# Designing a minibinder against the ribonuclease P protein

The target was the ribonuclease P protein component from Flavobacteriales.

Target sequence: MDDDGHREPHSRQGLNVSTPPSDSPDLKQGRDRSLKRRVVIDRVFAEGMSAKGFPLIARYALVAPDGPAPSRVAFTVSKKRLRKAVDRNRTKRLMRESWRLHRSTFESTLPPAHQWAVVLIFVGKALPTADEMERGMVKLLGRMCAPASDNA

Starting binder sequence: QPLYNFSYEELKEIVEYMIKYVEKLEEENPSPEIEEFLEEMEGMKDLAEEVAEKDEKLGKLILRASIDLRKQYEFMAEFYEKALEAVAN

All structures and binding effects described here were predicted by computation, and none was measured.

## Helices 2 and 3 against the target's basic residues

The first variant, E50K/A65G, was predicted to be severely damaging and was dropped. In the starting binder, E50 on helix 2 had hydrogen bonded to the target's S78 and the backbone of K79, while A65 on helix 3 rested against the target's R59. The variant could not be placed on the target reliably, so its contacts are unknown. A lysine may have been repelled by the target's basic K79–R81 loop, and glycine tends to loosen helices, but these effects could not be separated.

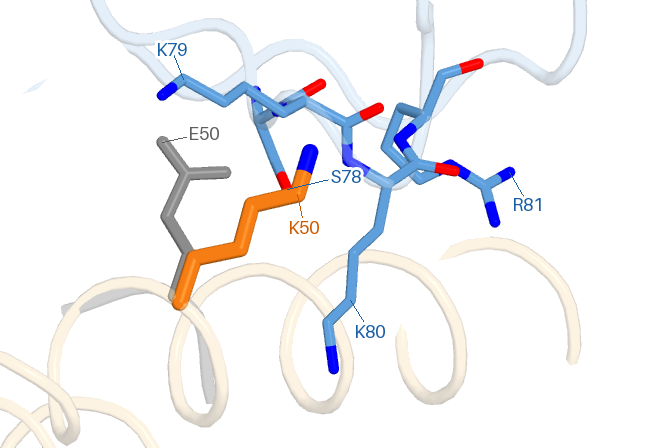
E50K laid onto the starting design's pose, with the old side chain in gray, the new one in orange and target residues S78, K79, K80 and R81 in blue. Here and below, any dashes link polar atoms that lie close in one sampled model; some don't hold up in repeat predictions, and the text doesn't count them.

With Q72E, on helix 3, computed binding went up. The glutamine had hydrogen bonded to the backbone of the target's S50, whereas the glutamate lay against the target's K52. The binder's Y73 lost touch with that lysine, but the binder's E40 gained a salt bridge to it, along with contacts to the target's F54 and V123. Extra negative charge beside a lysine plausibly suited this patch. The variant became the best design so far.

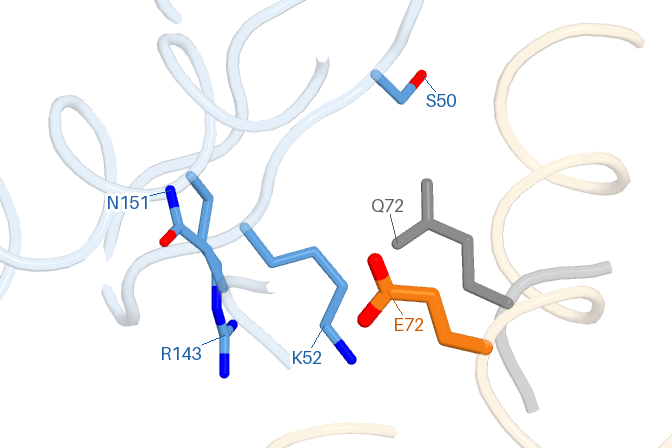
Q72E, with target residues including S50 and K52.

E40L/D46W, both on helix 2, was computed to be strongly unfavorable. Leucine at position 40 still touched the target's K52 and I57, but it gave up the salt bridge to K52 and the contacts with F54 and V123. Tryptophan at position 46 stayed against the target's K80 and R81 without the aspartate's salt bridge to R81. New salt bridges from the binder's E36 and E39 apparently did not compensate, and neither substitution was kept.

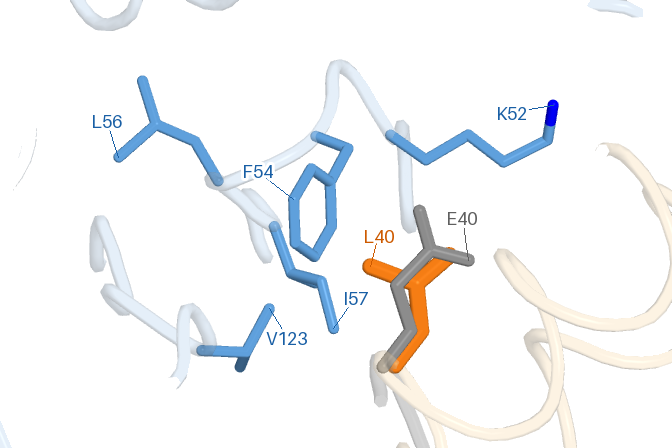
E40L from the E40L/D46W variant, near the target's K52, F54, I57 and V123.

For E39T/A65D, the predicted effect was sharply negative. Threonine on helix 2 preserved the glutamate's contacts with the target's F54 and K125 and also reached G124. The aspartate on helix 3 formed a salt bridge with the target's R59, while the binder's D68 lost its own bridge to that arginine. The new pairing may thus have only replaced an existing one while crowding a spot suited to alanine, although the threonine could have contributed too.

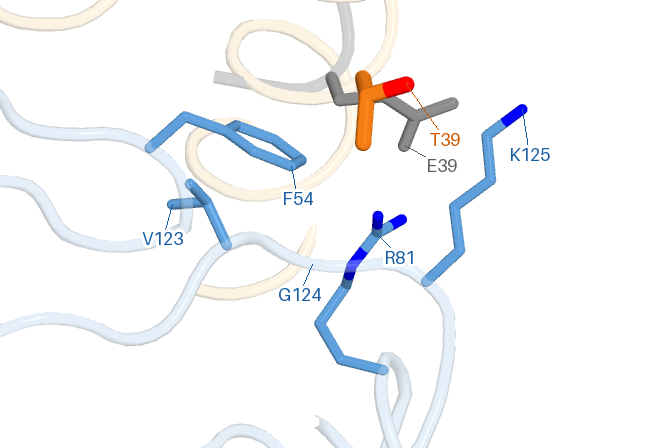
E39T, with the target's F54, R81, G124 and K125.

E40L alone was predicted to be damaging. The leucine again touched the target's K52 and I57, without the glutamate's salt bridge or its reach to F54 and V123. Even among these largely hydrophobic neighbors, glutamate seemed the better fit, probably because its methylene groups can pack while its charged tip pairs with lysine. The penalty was smaller than for E40L/D46W, suggesting that D46W had added a cost in that pair. The best design so far still carried only Q72E.

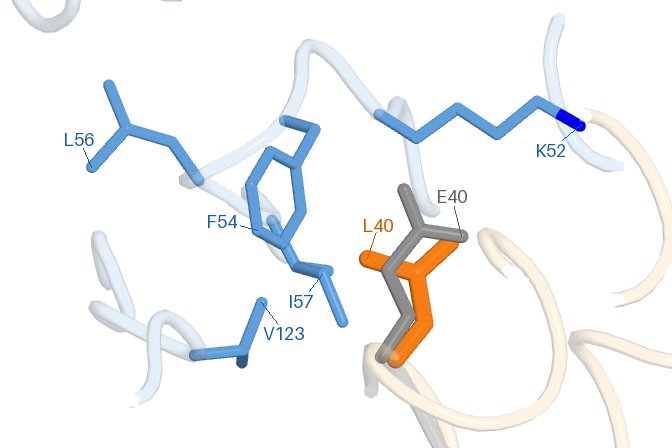
E40L as a single substitution, beside target residues K52, F54, I57 and V123.

## Helices 1 and 4, behind the binding face

E23R/E85K was computed to be favorable. Neither position 23 on helix 1 nor position 85 on helix 4 made lasting contact with the target, before or after the change. Elsewhere, the binder's E39 gained a salt bridge to the target's K125, and the binder's L69 lost contact with the target's I57. These shifts do not clearly explain the gain, which may have come from charge interactions within the binder. Both substitutions joined Q72E in the best design so far.

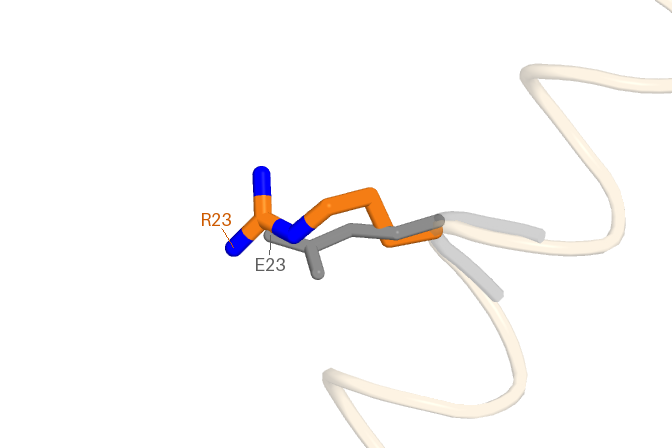
E23R, with no target residue near enough to be drawn.

## Around the target's F54 and D42

E39Y was predicted to be tolerated, with no real change in binding, and was not adopted. The tyrosine kept the contacts with the target's F54 and K125 but lost the salt bridges that glutamate now made to R81 and K125. The hydrogen bond from the binder's E50 to the target's S78 also disappeared. Aromatic packing may have offset these losses, or the bonds may have been worth little to begin with.

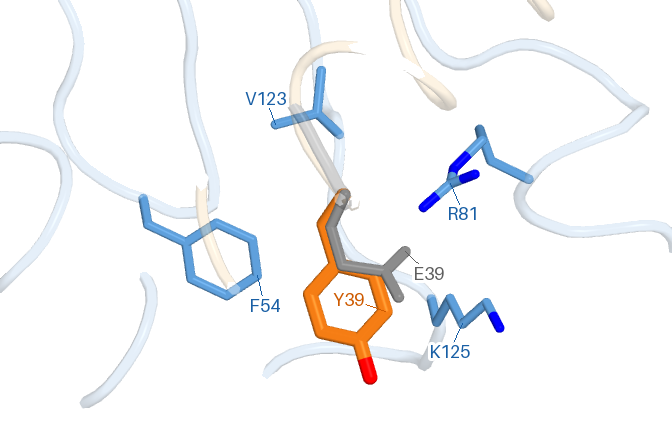
E39Y, with target residues F54, R81, V123 and K125.

L61K, on helix 3, sent computed binding steeply down. Like the leucine, the lysine lay against the target's D42 and A46, and it even added a salt bridge to D42. However, the binder's L58 lost the target's F45 and picked up R38, while on helix 2, E40 lost the target's F54 and E50 its hydrogen bond to the target's S78. A likely reading is that a charge beside the hydrophobic patch around F45 cost more than the salt bridge returned.

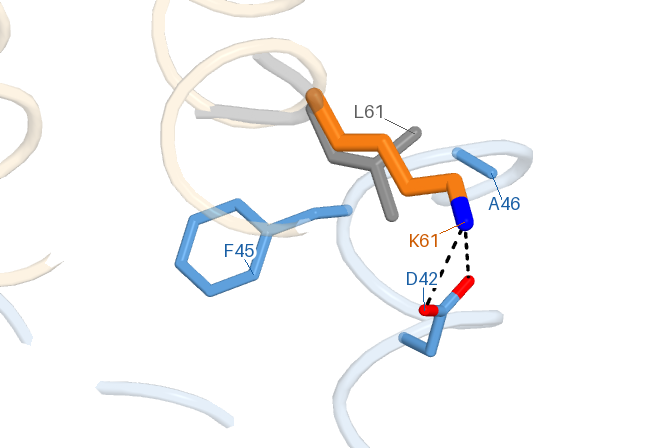
L61K, facing the target's D42, F45 and A46.

The predicted effect of V15T/E39Y was negative. The tyrosine again touched the target's F54 and K125 without salt bridges, but now the binder's E36 and E40 lost contact with F54, and E40 also with the target's V123. Position 15, on helix 1, had no stable target contact as either residue. Since E39Y alone had been neutral, suspicion fell on V15T or the combination, perhaps because a polar threonine disturbed the binder's own packing.

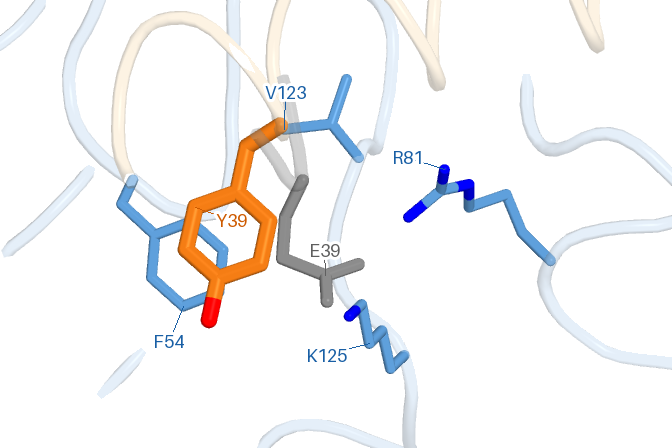
E39Y from the V15T/E39Y variant, near the target's F54, R81, V123 and K125.

K60R/L61K was computed to be highly unfavorable. Position 60 on helix 3 made no persistent contact with the target as lysine or arginine. The lysine at position 61 touched only the target's D42, losing A46 and this time forming no salt bridge, and the binder's E36 and E39 lost contacts as well. L61K alone had carried a large penalty, so it could account for this result without any harm from K60R. The best design so far remained E23R/Q72E/E85K.

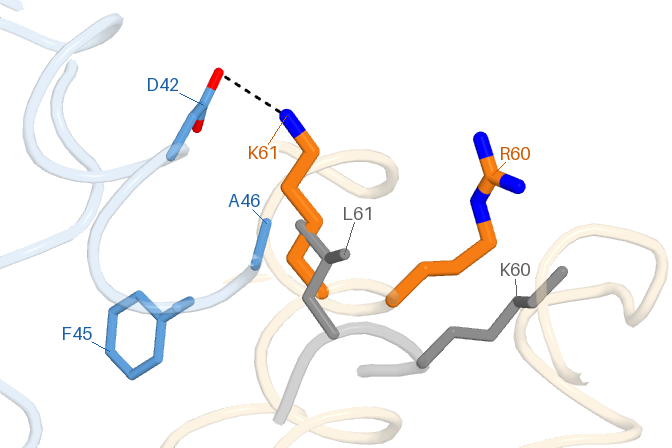
K60R and L61K, with target residues D42, F45 and A46.

## The acidic side chains facing the target's K52, R59 and R81

With K57R/E72R, both on helix 3, computed binding went far down. Arginine at position 57 preserved the lysine's salt bridge to the target's D42. At position 72, the glutamate had by now formed a salt bridge with the target's K52, and arginine left that lysine to lie against the target's S50. The binder's E36 also lost the target's F54, and E39 lost its bridge to the target's R81. Charge reversal beside K52 is the likelier cause, though it was not tested alone.

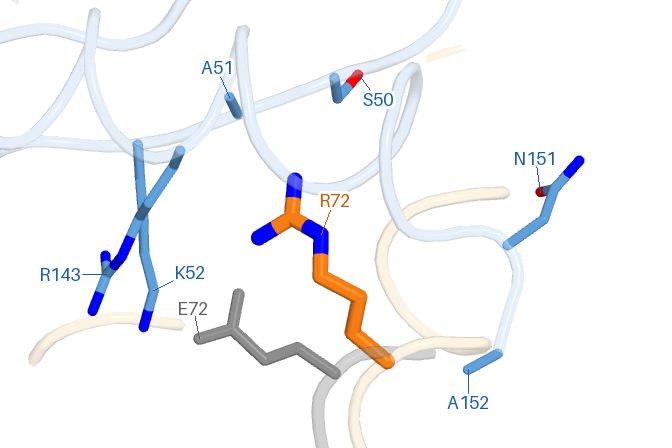
E72R, with target residues including S50, A51 and K52.

E35D/E40D, on helix 2, was predicted to be damaging. Position 35 had no lasting target contact in either form. Aspartate at position 40 retained only the target's I57, losing F54, V123 and the salt bridge to K52, and the binder's nearby E36 and E39 also lost contacts. Aspartate has the same charge as glutamate but is one methylene shorter. Together with E40L, this suggested that position 40 needed reach as well as charge, although a contribution from E35D could not be excluded.

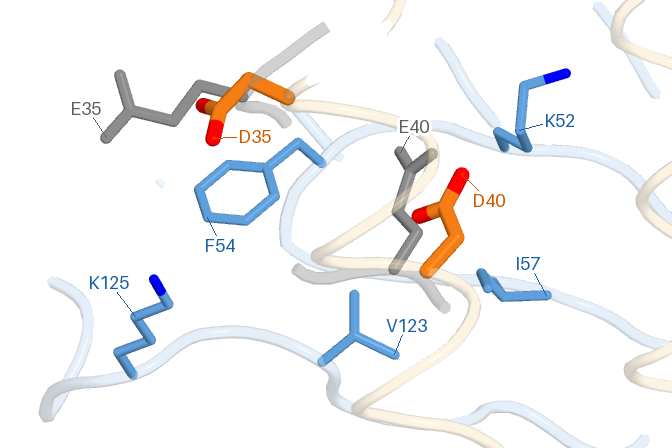
E35D and E40D, with the target's K52, F54, I57, V123 and K125.

E39D/A65E had a strongly negative predicted effect. The shorter acid at position 39 still touched the target's F54 but no longer reached R81 or K125. Glutamate at position 65 gained a hydrogen bond to the target's S50 and a salt bridge to R59, and once more the binder's D68 lost its bridge to that arginine. This echo of A65D suggested that an acid here competed with D68. Both variants also shortened residue 39, however, so the blame could not be assigned to one position.

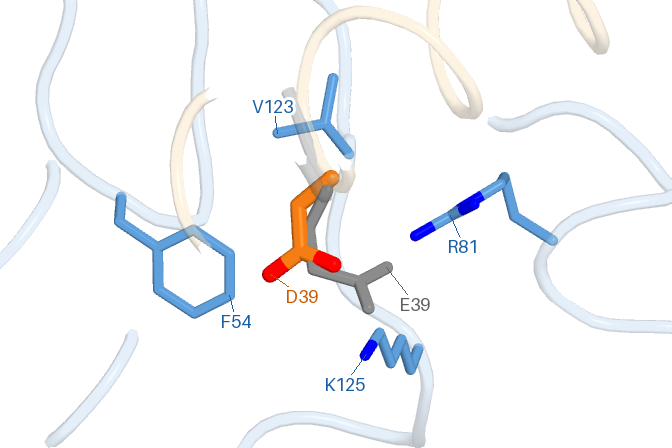
E39D, beside target residues F54, R81, V123 and K125.

Computed binding went down with E39Y/E42W. The tyrosine behaved as before, and position 42 on helix 2 only grazed the target's R81 as either glutamate or tryptophan. Along that helix, E40 lost its salt bridge to the target's K52, D46 its packing against the target's R81, and E50 its hydrogen bond to the target's S78, although the binder's L69 and Y73 gained contacts. Given that E39Y alone was tolerated, the tryptophan, or the two bulky rings together, may have altered how helix 2 sat. None of the variants in this group was carried forward.

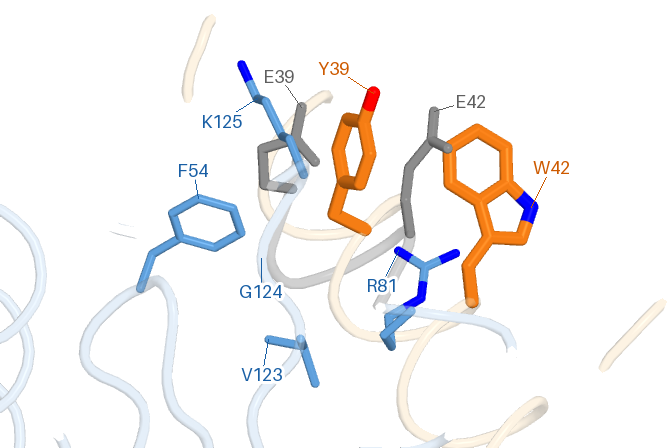
E39Y and E42W, with target residues including F54, R81 and K125.

## The binder's periphery and its contact with the target's R59

E10Q left computed binding essentially level and was not kept. This helix 1 position had no regular contact with the target as glutamate or glutamine, and removing its charge changed no contacts elsewhere.

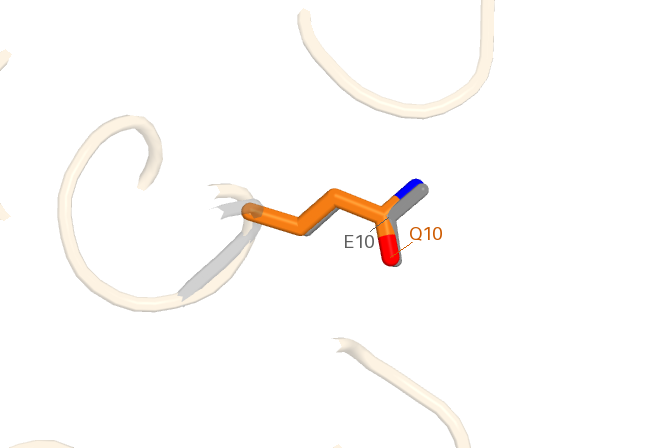
E10Q, with no target residue close enough to show.

D68E, on helix 3, was predicted to be tolerated but brought no advantage. The glutamate made the same salt bridge to the target's R59 as the aspartate, probably because the long, flexible arginine could meet either acid. The design kept its aspartate.

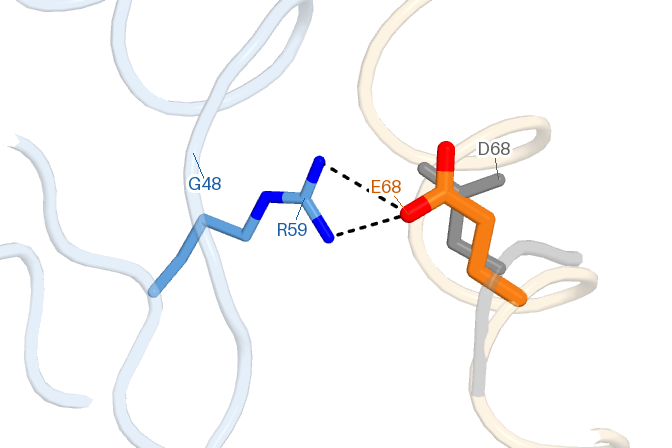
D68E, with the target's G48 and R59.

The predicted effect of Y4S was neutral, and the tyrosine stayed. Neither side chain at this loop position near the binder's N terminus held a contact with the target, so the aromatic ring appeared to add little to the interface.

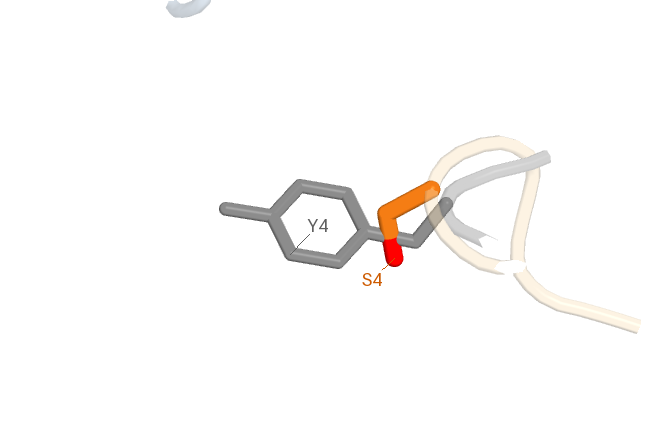
Y4S, with no target residue within drawing range.

S31T was computed to be neither favorable nor unfavorable and was also left out. This loop residue made no sustained target contact as serine or threonine. The binder's E40 lost touch with the target's F54, which suggested that this contact alone was not decisive.

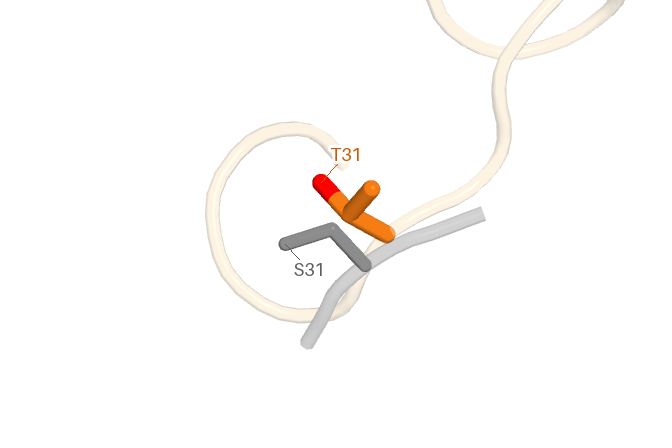
S31T, with no target residue nearby to display.

## What this target wants from a binder

The best design overall was E23R/Q72E/E85K. It was predicted to bind far better than the starting design, and its interface was modelled with confidence.

Final binder sequence: QPLYNFSYEELKEIVEYMIKYVRKLEEENPSPEIEEFLEEMEGMKDLAEEVAEKDEKLGKLILRASIDLRKEYEFMAEFYEKALKAVAN

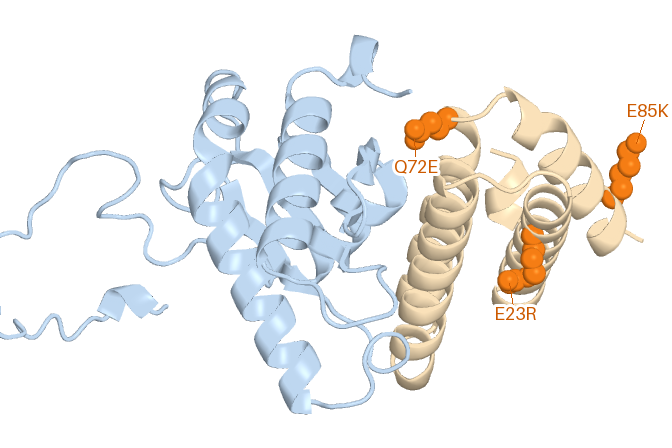
The whole final complex, with the target in pale blue, the binder in pale orange and the side chains changed by E23R/Q72E/E85K as orange spheres.

The predictions favor a binding face on helices 2 and 3 with a hydrophobic center. The binder's M44 and L47 covered the target's I121, with M44 also reaching I57, and the binder's L58 and I62 met the target's F45. These binder positions were never varied, so their importance is inferred from contacts alone. Next to them, position 61 strongly favored leucine over lysine, even with the target's D42 within reach.

Around that center, the predictions favor acids facing the target's basic residues. The clearest cases were the binder's E40 and E72, both paired with the target's K52. The binder's D46 and E50 at the target's S78–R81 loop, and its small A65 against the target's R59, also appeared worth keeping, though that evidence came from paired substitutions. There was more freedom at binder position 68, which accepted either acid, and at position 39, which accepted tyrosine. Away from the interface, R23 and K85 were favored as a pair, for reasons that remain unclear.

The predictions argue against lysine at binder position 61 and leucine at position 40. Less directly, they disfavor positive charge at positions 50 and 72, shorter side chains at 39 and 40, tryptophan at 42 and 46, an acid at 65 and threonine at 15. They favor preserving the existing hydrophobic packing and charge pairs over adding a salt bridge at their expense.